Biochemist: A histidine sits on a strand of this Actinomycetes esterase, just ahead of an arginine-rich loop, and a 77-residue minibinder is modelled against it.

The target sequence is: MTTDSTERLGKGFDTELGLTYLELTPDGGRAQLTIHDKLLQPWGIVHGGVYCSIVESLASVSGHIWLSENGGGTVVGVNNNTDFLRAIGSGTVTAISQPIHRGRRQQLWLITITDENDKLVARGQVRLQNIPE

The starting binder is: HFYLAALGEYLSEQELRQAIREIFQTIFGDNPPDDEEYIQEVEEDVSKFMIKNFGNQYSEQEIRQIVREVLEDLLNQ

Predicted complex (target, then binder):
């Protein structure tokens, strides 16, 4: 059994959310999530925590992939700052990651989440700490 | 963070400087290390990010100069 943590990404909580990774490179990635009823808060819009979770997961995966090619080790999230910019209750959202800083000790990633019409729904940043092997 | 709100907006030069300052403060925390190679690495990463997001508003050379100036100001504090 491989111990490569890249193979474990997109499982567990991401699977329960319905988060699917479409494109993953050391320089950024793209993921999608189709909204389903369990993700809604009681008044019928997506729970803000869902966006926090997408932001955290895509940033962590993106940072891990870069780190695996740049010295190895794992990443842990240490800060997530996410703005919720538009309420929606259905459809598919797309998340895109972009690096701000990728260093030996930490990384900073921007995540942008849009709806099917490319309108901004949420946007956040994640600071990751690199943990050596 | 101001720079998160600023993405996708036209920025004045002062707003651009504020965004860059906030990014450096996020990365460096309390104090930048006394490590010129690391500081140069961060400067290059931030420059690339700002060029990608604001290169339609300012030339690459203008952005790099502003990034350098903000960084120098932070390092002298």
């Amino acid at each position: 059994m491989t111990t490569d943590s890249t193979e474990r990404l997109g499982k567990g909580f991401d699977t329960e959310l319905g988060l699917t990774y479409l494109e993953l490179t050391p320089d950024g990635g793209r993921a999608q999530l189709t909204i389903h009823d369990k993700l809604l808060q009681p008044w019928g819009i997506v729970h803000g925590g869902v966006y926090c979770s997408i932001v955290e997961s895509l940033a962590s995966v993106s940072g891990h992939i870069w780190l695996s090619e740049n010295g190895g080790g794992t990443v842990v999230g240490v800060n997530n700052n996410t703005d919720f910019l538009r309420a929606i209750g259905s459809g598919t959202v797309t998340a895109i990651s972009q690096p701000i800083h990728r260093g030996r000790r930490q990384q900073l990633w921007l995540i942008t989440i849009t709806d099917e019409n490319d309108k901004l729904v949420a946007r956040g940043q994640v600071r990751l700490q690199n943990i050596p092997e | 963070h101001f720079y998160l709100a600023a993405l996708g907006e036209y920025l004045s030069e002062q707003e651009l400087r504020q965004a860059i300052r906030e990014i450096f403060q996020t990365i460096f925390g309390d104090n930048p290390p006394d490590d010129e190679e690391y500081i140069q690495e961060v400067e290059e990463d931030v420059s690339k990010f700002m060029i990608k997001n604001f290169g339609n508003q300012y030339s690459e050379q203008e952005i790099r100069q502003i990034v350098r100036e903000v960084l120098e100001d932070l390092l002298n504090q």

How do they meet?

Structural biologist: Every structure and effect on binding here is a computed estimate, plausible but unmeasured. That histidine, the target's His101, touches the binder's Ile27 in helix 1 and Val42 and Asp45 in helix 2. The binder's Phe49 lies against the target's Gln98, Ile100 and Leu110. In what follows, residues numbered above 77 belong to the target and the rest to the binder.

Biochemist: What does T26E do in helix 1?

Structural biologist: It is computed to be favorable, and this variant becomes the incumbent, the design that further mutations build on. Thr26 only rests against Leu108. Glu26 keeps that contact, hydrogen-bonds to Gln125 and forms a salt bridge with Arg127. Reaching these polar neighbors probably accounts for the gain.

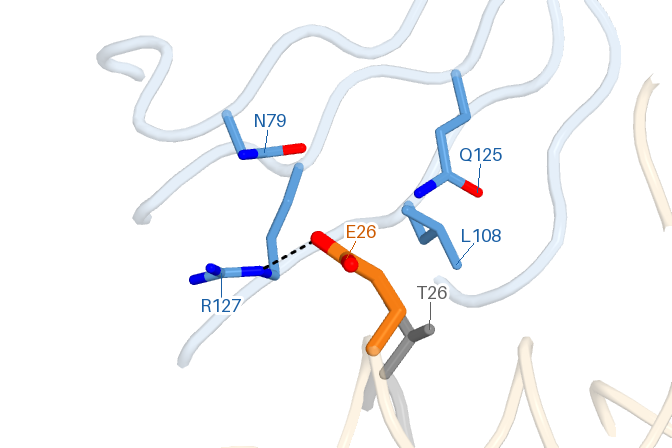
T26E, with the old side chain gray, the new one orange, and the target's Asn79, Leu108, Gln125 and Arg127 blue. These views use one predicted model apiece and draw its polar contacts as dashes; the text goes by what most predictions agree on, which may be fewer bonds.

Biochemist: And G29K, further along that helix?

Structural biologist: The calculation favors it, so it is carried forward. Gly29 has no steady contact, whereas Lys29 lies against Arg127 despite their like charges. Nearby, Asp30 gains a salt bridge with Arg127 and Asn31 engages Arg105 and Gln106, though Glu26 loses its bond to Gln125. The benefit may come through that rearrangement.

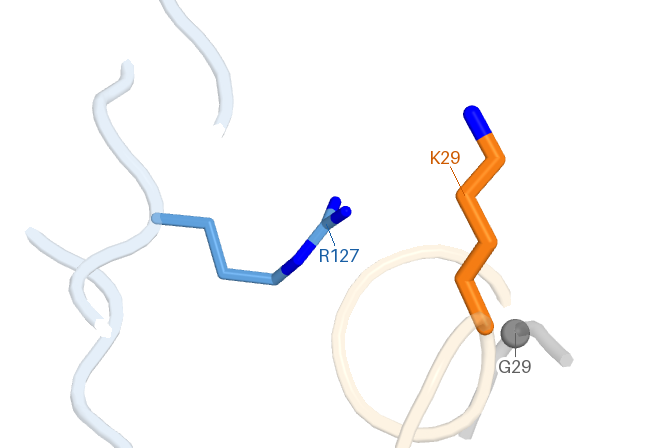
G29K beside the target's Arg127.

Biochemist: What happens with E26N?

Structural biologist: It is computed to be about neutral, and Glu26 stays. Asn26 still touches Leu108 and replaces the salt bridge with hydrogen bonds to Gln125 and Arg127, while Leu7 lets go of Arg123. This suggests that an uncharged polar group can also serve here.

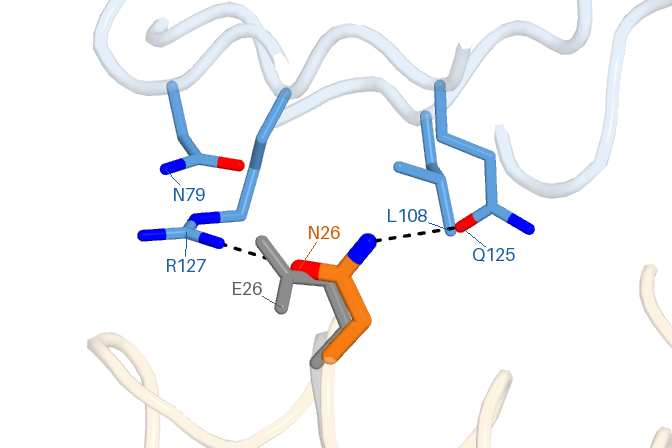
E26N among the target's Asn79, Leu108, Gln125 and Arg127.

Biochemist: How about L7F/F49R?

Structural biologist: That pair is expected to hurt badly and is dropped. In the N-terminal loop, Phe7 trades the leucine's contacts with Leu110 and Arg123 for Thr112 and Leu120. Arg49 hydrogen-bonds to the Pro99 backbone and still touches Ile100, but leaves Gln98 and Leu110. A charge probably suits this largely nonpolar patch poorly, although either mutation could contribute.

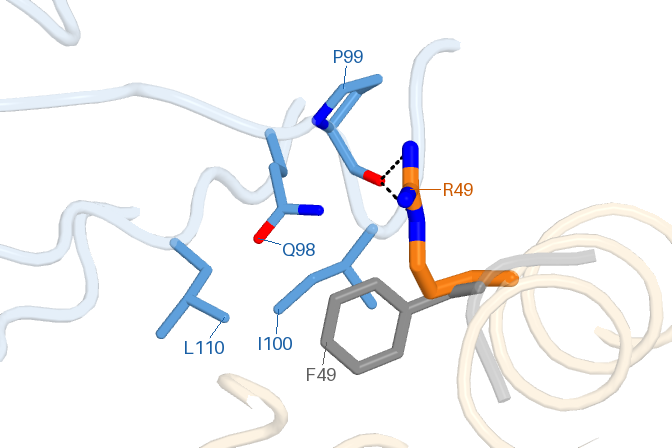
F49R with the target's Gln98, Pro99, Ile100 and Leu110.

Biochemist: What about L7G/N31I, both in loops?

Structural biologist: This variant is favored by the calculation and becomes the incumbent. Gly7 gives up the contacts with Leu110 and Arg123. Ile31 lies against Arg105 and Gln106 as the asparagine does, without the hydrogen bond to Gln106. Isoleucine may suit the aliphatic stems of those side chains, but the contacts show no obvious gain, and neither mutation can be credited alone.

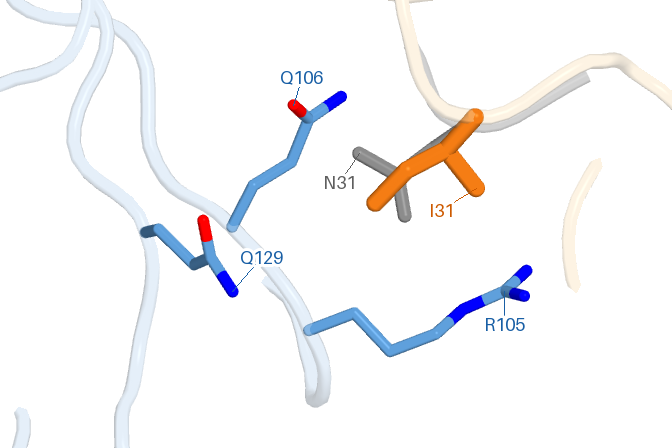
N31I near the target's Arg105, Gln106 and Gln129.

Biochemist: Where does L4A come out?

Structural biologist: It is expected neither to help nor to hurt, so Leu4 remains. The leucine has a backbone hydrogen bond with Arg123, and Ala4 has no lasting contact. That bond apparently contributes little.

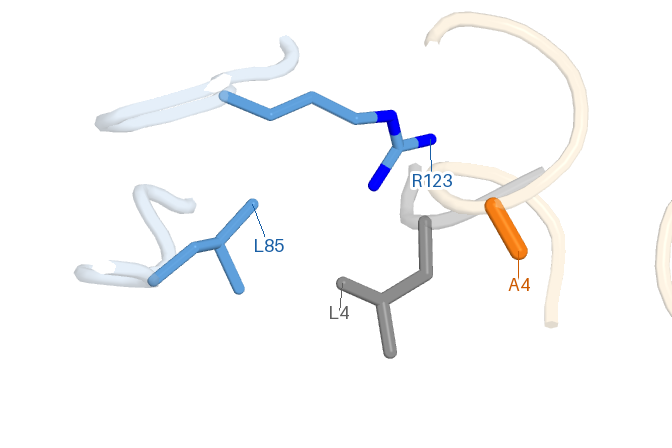
L4A with the target's Leu85 and Arg123.

Biochemist: And V46I/F49K in helix 2?

Structural biologist: It is computed to be strongly unfavorable, and the incumbent stands. Val46 only grazes Ile100, while Ile46 leans on His101. Lys49 bonds to the Pro99 backbone and keeps Ile100 but loses Gln98 and Leu110. Further away, Ile27 and Ile31 lose contacts with Gln106, and Asp34 loses its salt bridge with Arg105. The parallel with Arg49 points toward loss of the aromatic ring, though neither variant isolates it.

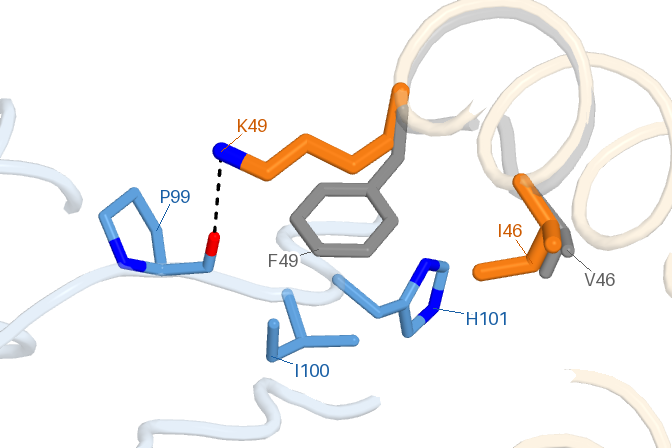
V46I/F49K near the target's Pro99, Ile100 and His101, with the old binder laid onto the new pose.

Biochemist: What does removing a hydroxyl with Y3F do?

Structural biologist: The calculation shows no real preference, and Tyr3 is kept. The tyrosine touches Gln125 and hydrogen-bonds to it, whereas Phe3 finds no steady partner. The interaction seems dispensable.

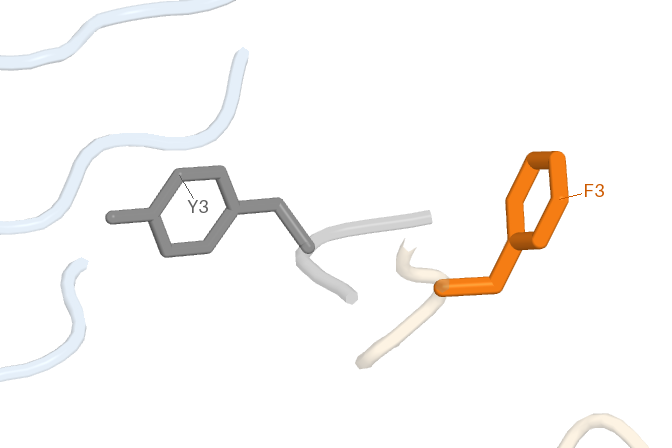
Y3F, with the old binder superimposed on the new pose.

Biochemist: And A5N in the same loop?

Structural biologist: It is computed to make little difference and is not adopted. Ala5 merely brushes Arg123, and the amide of Asn5 settles on nothing in the target.

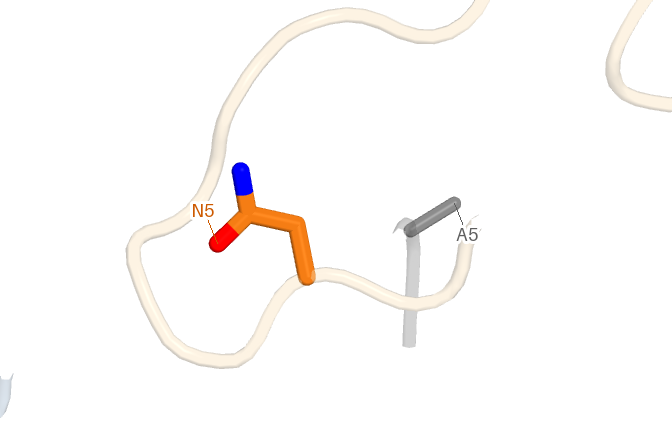
A5N, with the old binder overlaid on the new pose.

Biochemist: How does D45Q fare, next to the histidine?

Structural biologist: No appreciable change is expected, so Asp45 stays. Both side chains hydrogen-bond to His101 and the Arg102 backbone, although in the variant neither Gln45 nor Val42 sits snugly against His101. The hydrogen bonds may matter more than the negative charge.

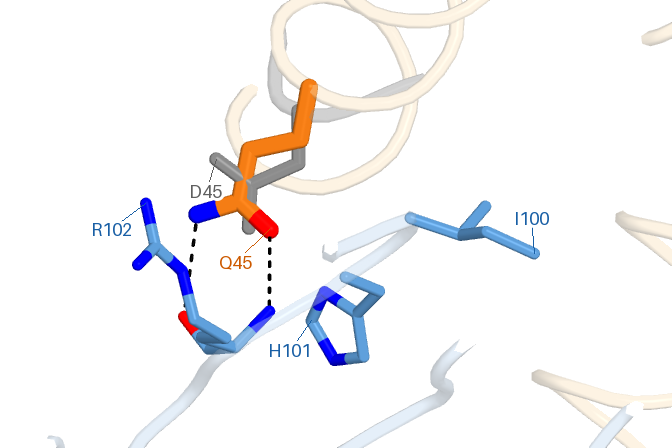
D45Q with the target's Ile100, His101 and Arg102.

Biochemist: What about Y3W/Y38D?

Structural biologist: The pair is disfavored by the calculation and set aside. Trp3 leaves Gln125 for Ile100. In helix 2, Asp38 exchanges the tyrosine's hydrogen bond to Gln106 for salt bridges with Arg104 and Arg105. Asp35 also picks up Arg104, while Asp34 loses Arg105. Exposed salt bridges compete with water and may repay little, but the cost could lie with either mutation.

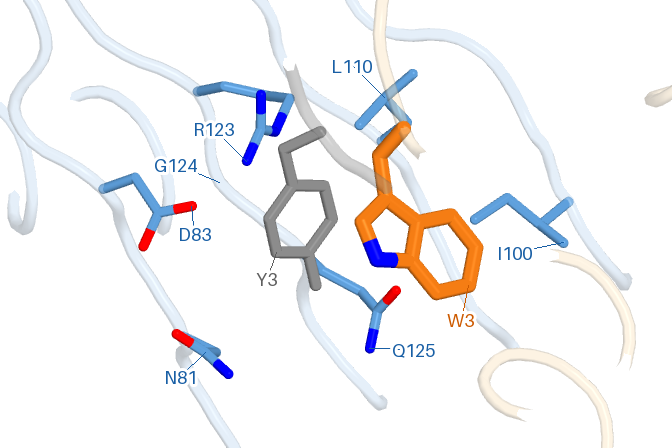
Y3W amid target residues including Ile100, Leu110, Arg123 and Gln125.

Biochemist: What is the effect of A5P?

Structural biologist: It comes out level in the calculation, leaving the incumbent unchanged. Pro5 lacks even the alanine's faint contact with Arg123. Proline restricts the backbone, which this position appears to tolerate.

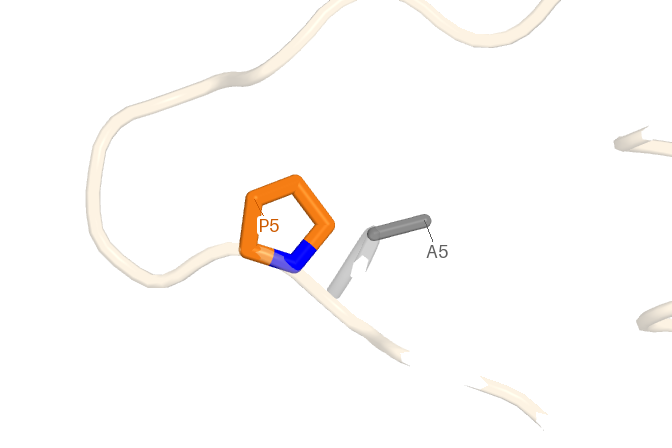
A5P, with the old binder aligned to the new pose.

Biochemist: And E26D/D30A?

Structural biologist: Together they are expected to hurt, and neither is kept. The shorter Asp26 retains the salt bridge with Arg127 and bonds to Gln125, but no longer rests on Leu108. Ala30 touches Arg127 without the aspartate's salt bridge, and Lys29 stops leaning on that arginine. A looser fit around Leu108 and Arg127 is a plausible cause, though the two effects cannot be separated.

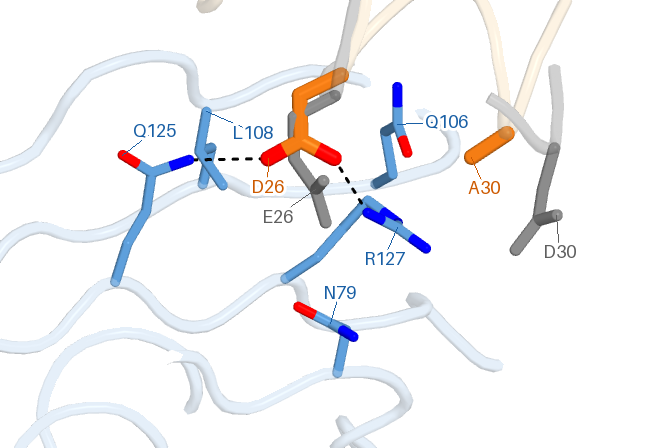
E26D/D30A with the target's Asn79, Gln106, Leu108, Gln125 and Arg127.

Biochemist: How does E9L/I31R compare?

Structural biologist: It is heavily disfavored by the calculation, so the incumbent holds. Loop position 9 has no steady contact with either side chain. Arg31 loses the isoleucine's hold on Arg105 and Gln106, and the salt bridges from Asp30 to Arg127 and Asp34 to Arg105 disappear. Repulsion from the target's arginines is a reasonable inference, although an indirect effect of Leu9 remains possible.

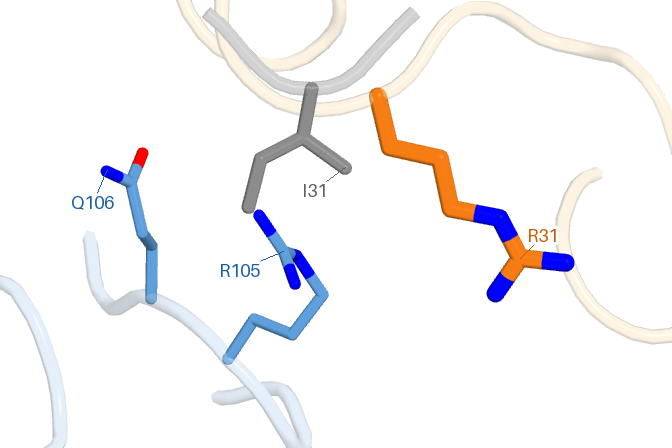
I31R with the target's Arg105 and Gln106.

Biochemist: What about reversing a charge with K52E?

Structural biologist: That is computed to be roughly neutral, and Lys52 remains. Either side chain only skims Gln98 from helix 2, so the charge probably has little to act on.

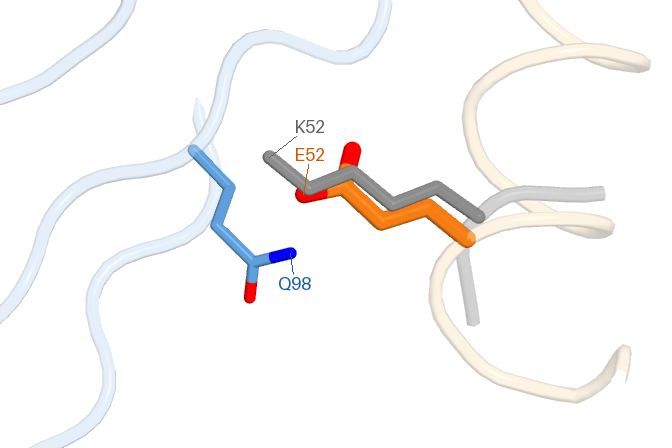
K52E near the target's Gln98.

Biochemist: And Y3H?

Structural biologist: It is neither favored nor disfavored, and Tyr3 stays. Like Phe3, His3 gives up Gln125 and finds no replacement, again suggesting that this contact is optional.

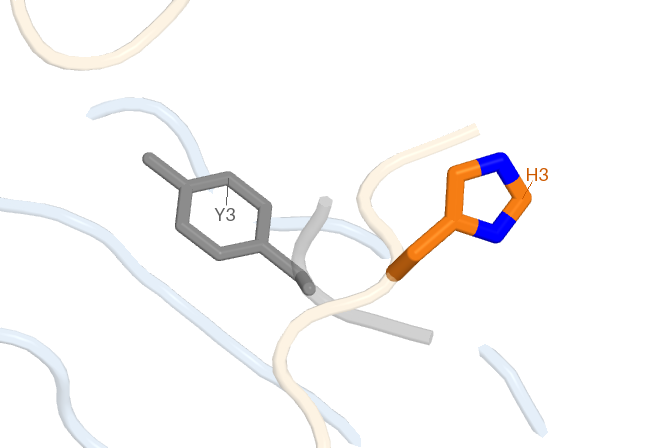
Y3H, with the old binder placed over the new pose.

Biochemist: What does I31L/D45G do?

Structural biologist: It is computed to be very unfavorable and is discarded. Leu31 still lies against Arg105 and Gln106, but Gly45 loses the aspartate's bonds to His101 and the Arg102 backbone and only grazes Ile100. Ile27 and Tyr38 also lose hydrogen bonds to Gln106, and new contacts from His1, Glu26 and Glu41 evidently fail to compensate. Removing the side chain at 45 looks the likelier cause, but it is not tested alone.

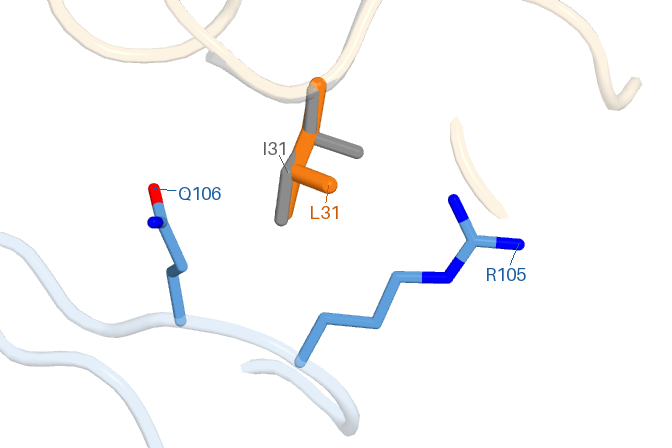
I31L beside the target's Arg105 and Gln106.

Biochemist: Which design is best overall?

Structural biologist: The incumbent carrying L7G/T26E/G29K/N31I. The calculation strongly favors it over the start, and its interface is predicted with confidence.

Its sequence is: HFYLAAGGEYLSEQELRQAIREIFQEIFKDIPPDDEEYIQEVEEDVSKFMIKNFGNQYSEQEIRQIVREVLEDLLNQ

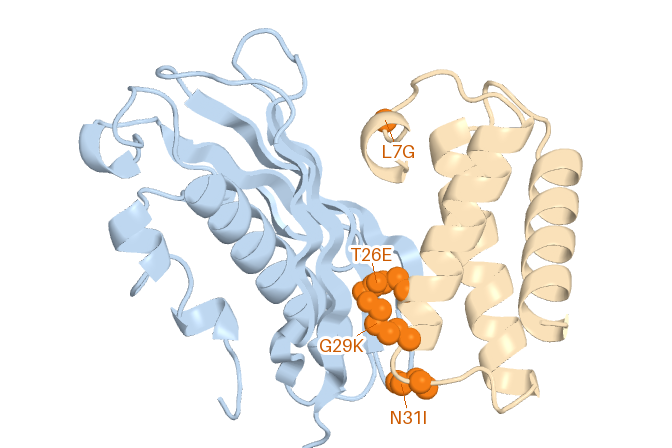
The final complex, with the target pale blue, the binder pale orange, and side chains that differ from the start as orange spheres.

Biochemist: So what does this target want from a binder?

Structural biologist: The predictions favor nonpolar contact along the target's strands, bordered by polar partners. The binder's Phe49 covers Gln98, Ile100 and Leu110, Ile23 meets Ile100, and Ile27 meets His101 and Leu108. Position 26 does well with glutamate or asparagine, touching Leu108 while engaging Arg127. Position 45 accepts aspartate or glutamine, bonding to His101 and the Arg102 backbone. Near the target's arginines, the favored design has Lys29, acidic residues at 30 and 34, and isoleucine at 31.

The predictions argue against a positive charge at 49 or 31, glycine at 45, shortening Glu26 while removing the acid at 30, and combining Trp3 with Asp38, though all of these warnings rest on paired mutations. Single changes at 3, 4, 5 and 52 make little computed difference, so the modelled interface seems to depend mainly on the central contacts of the two helices and the loop between them.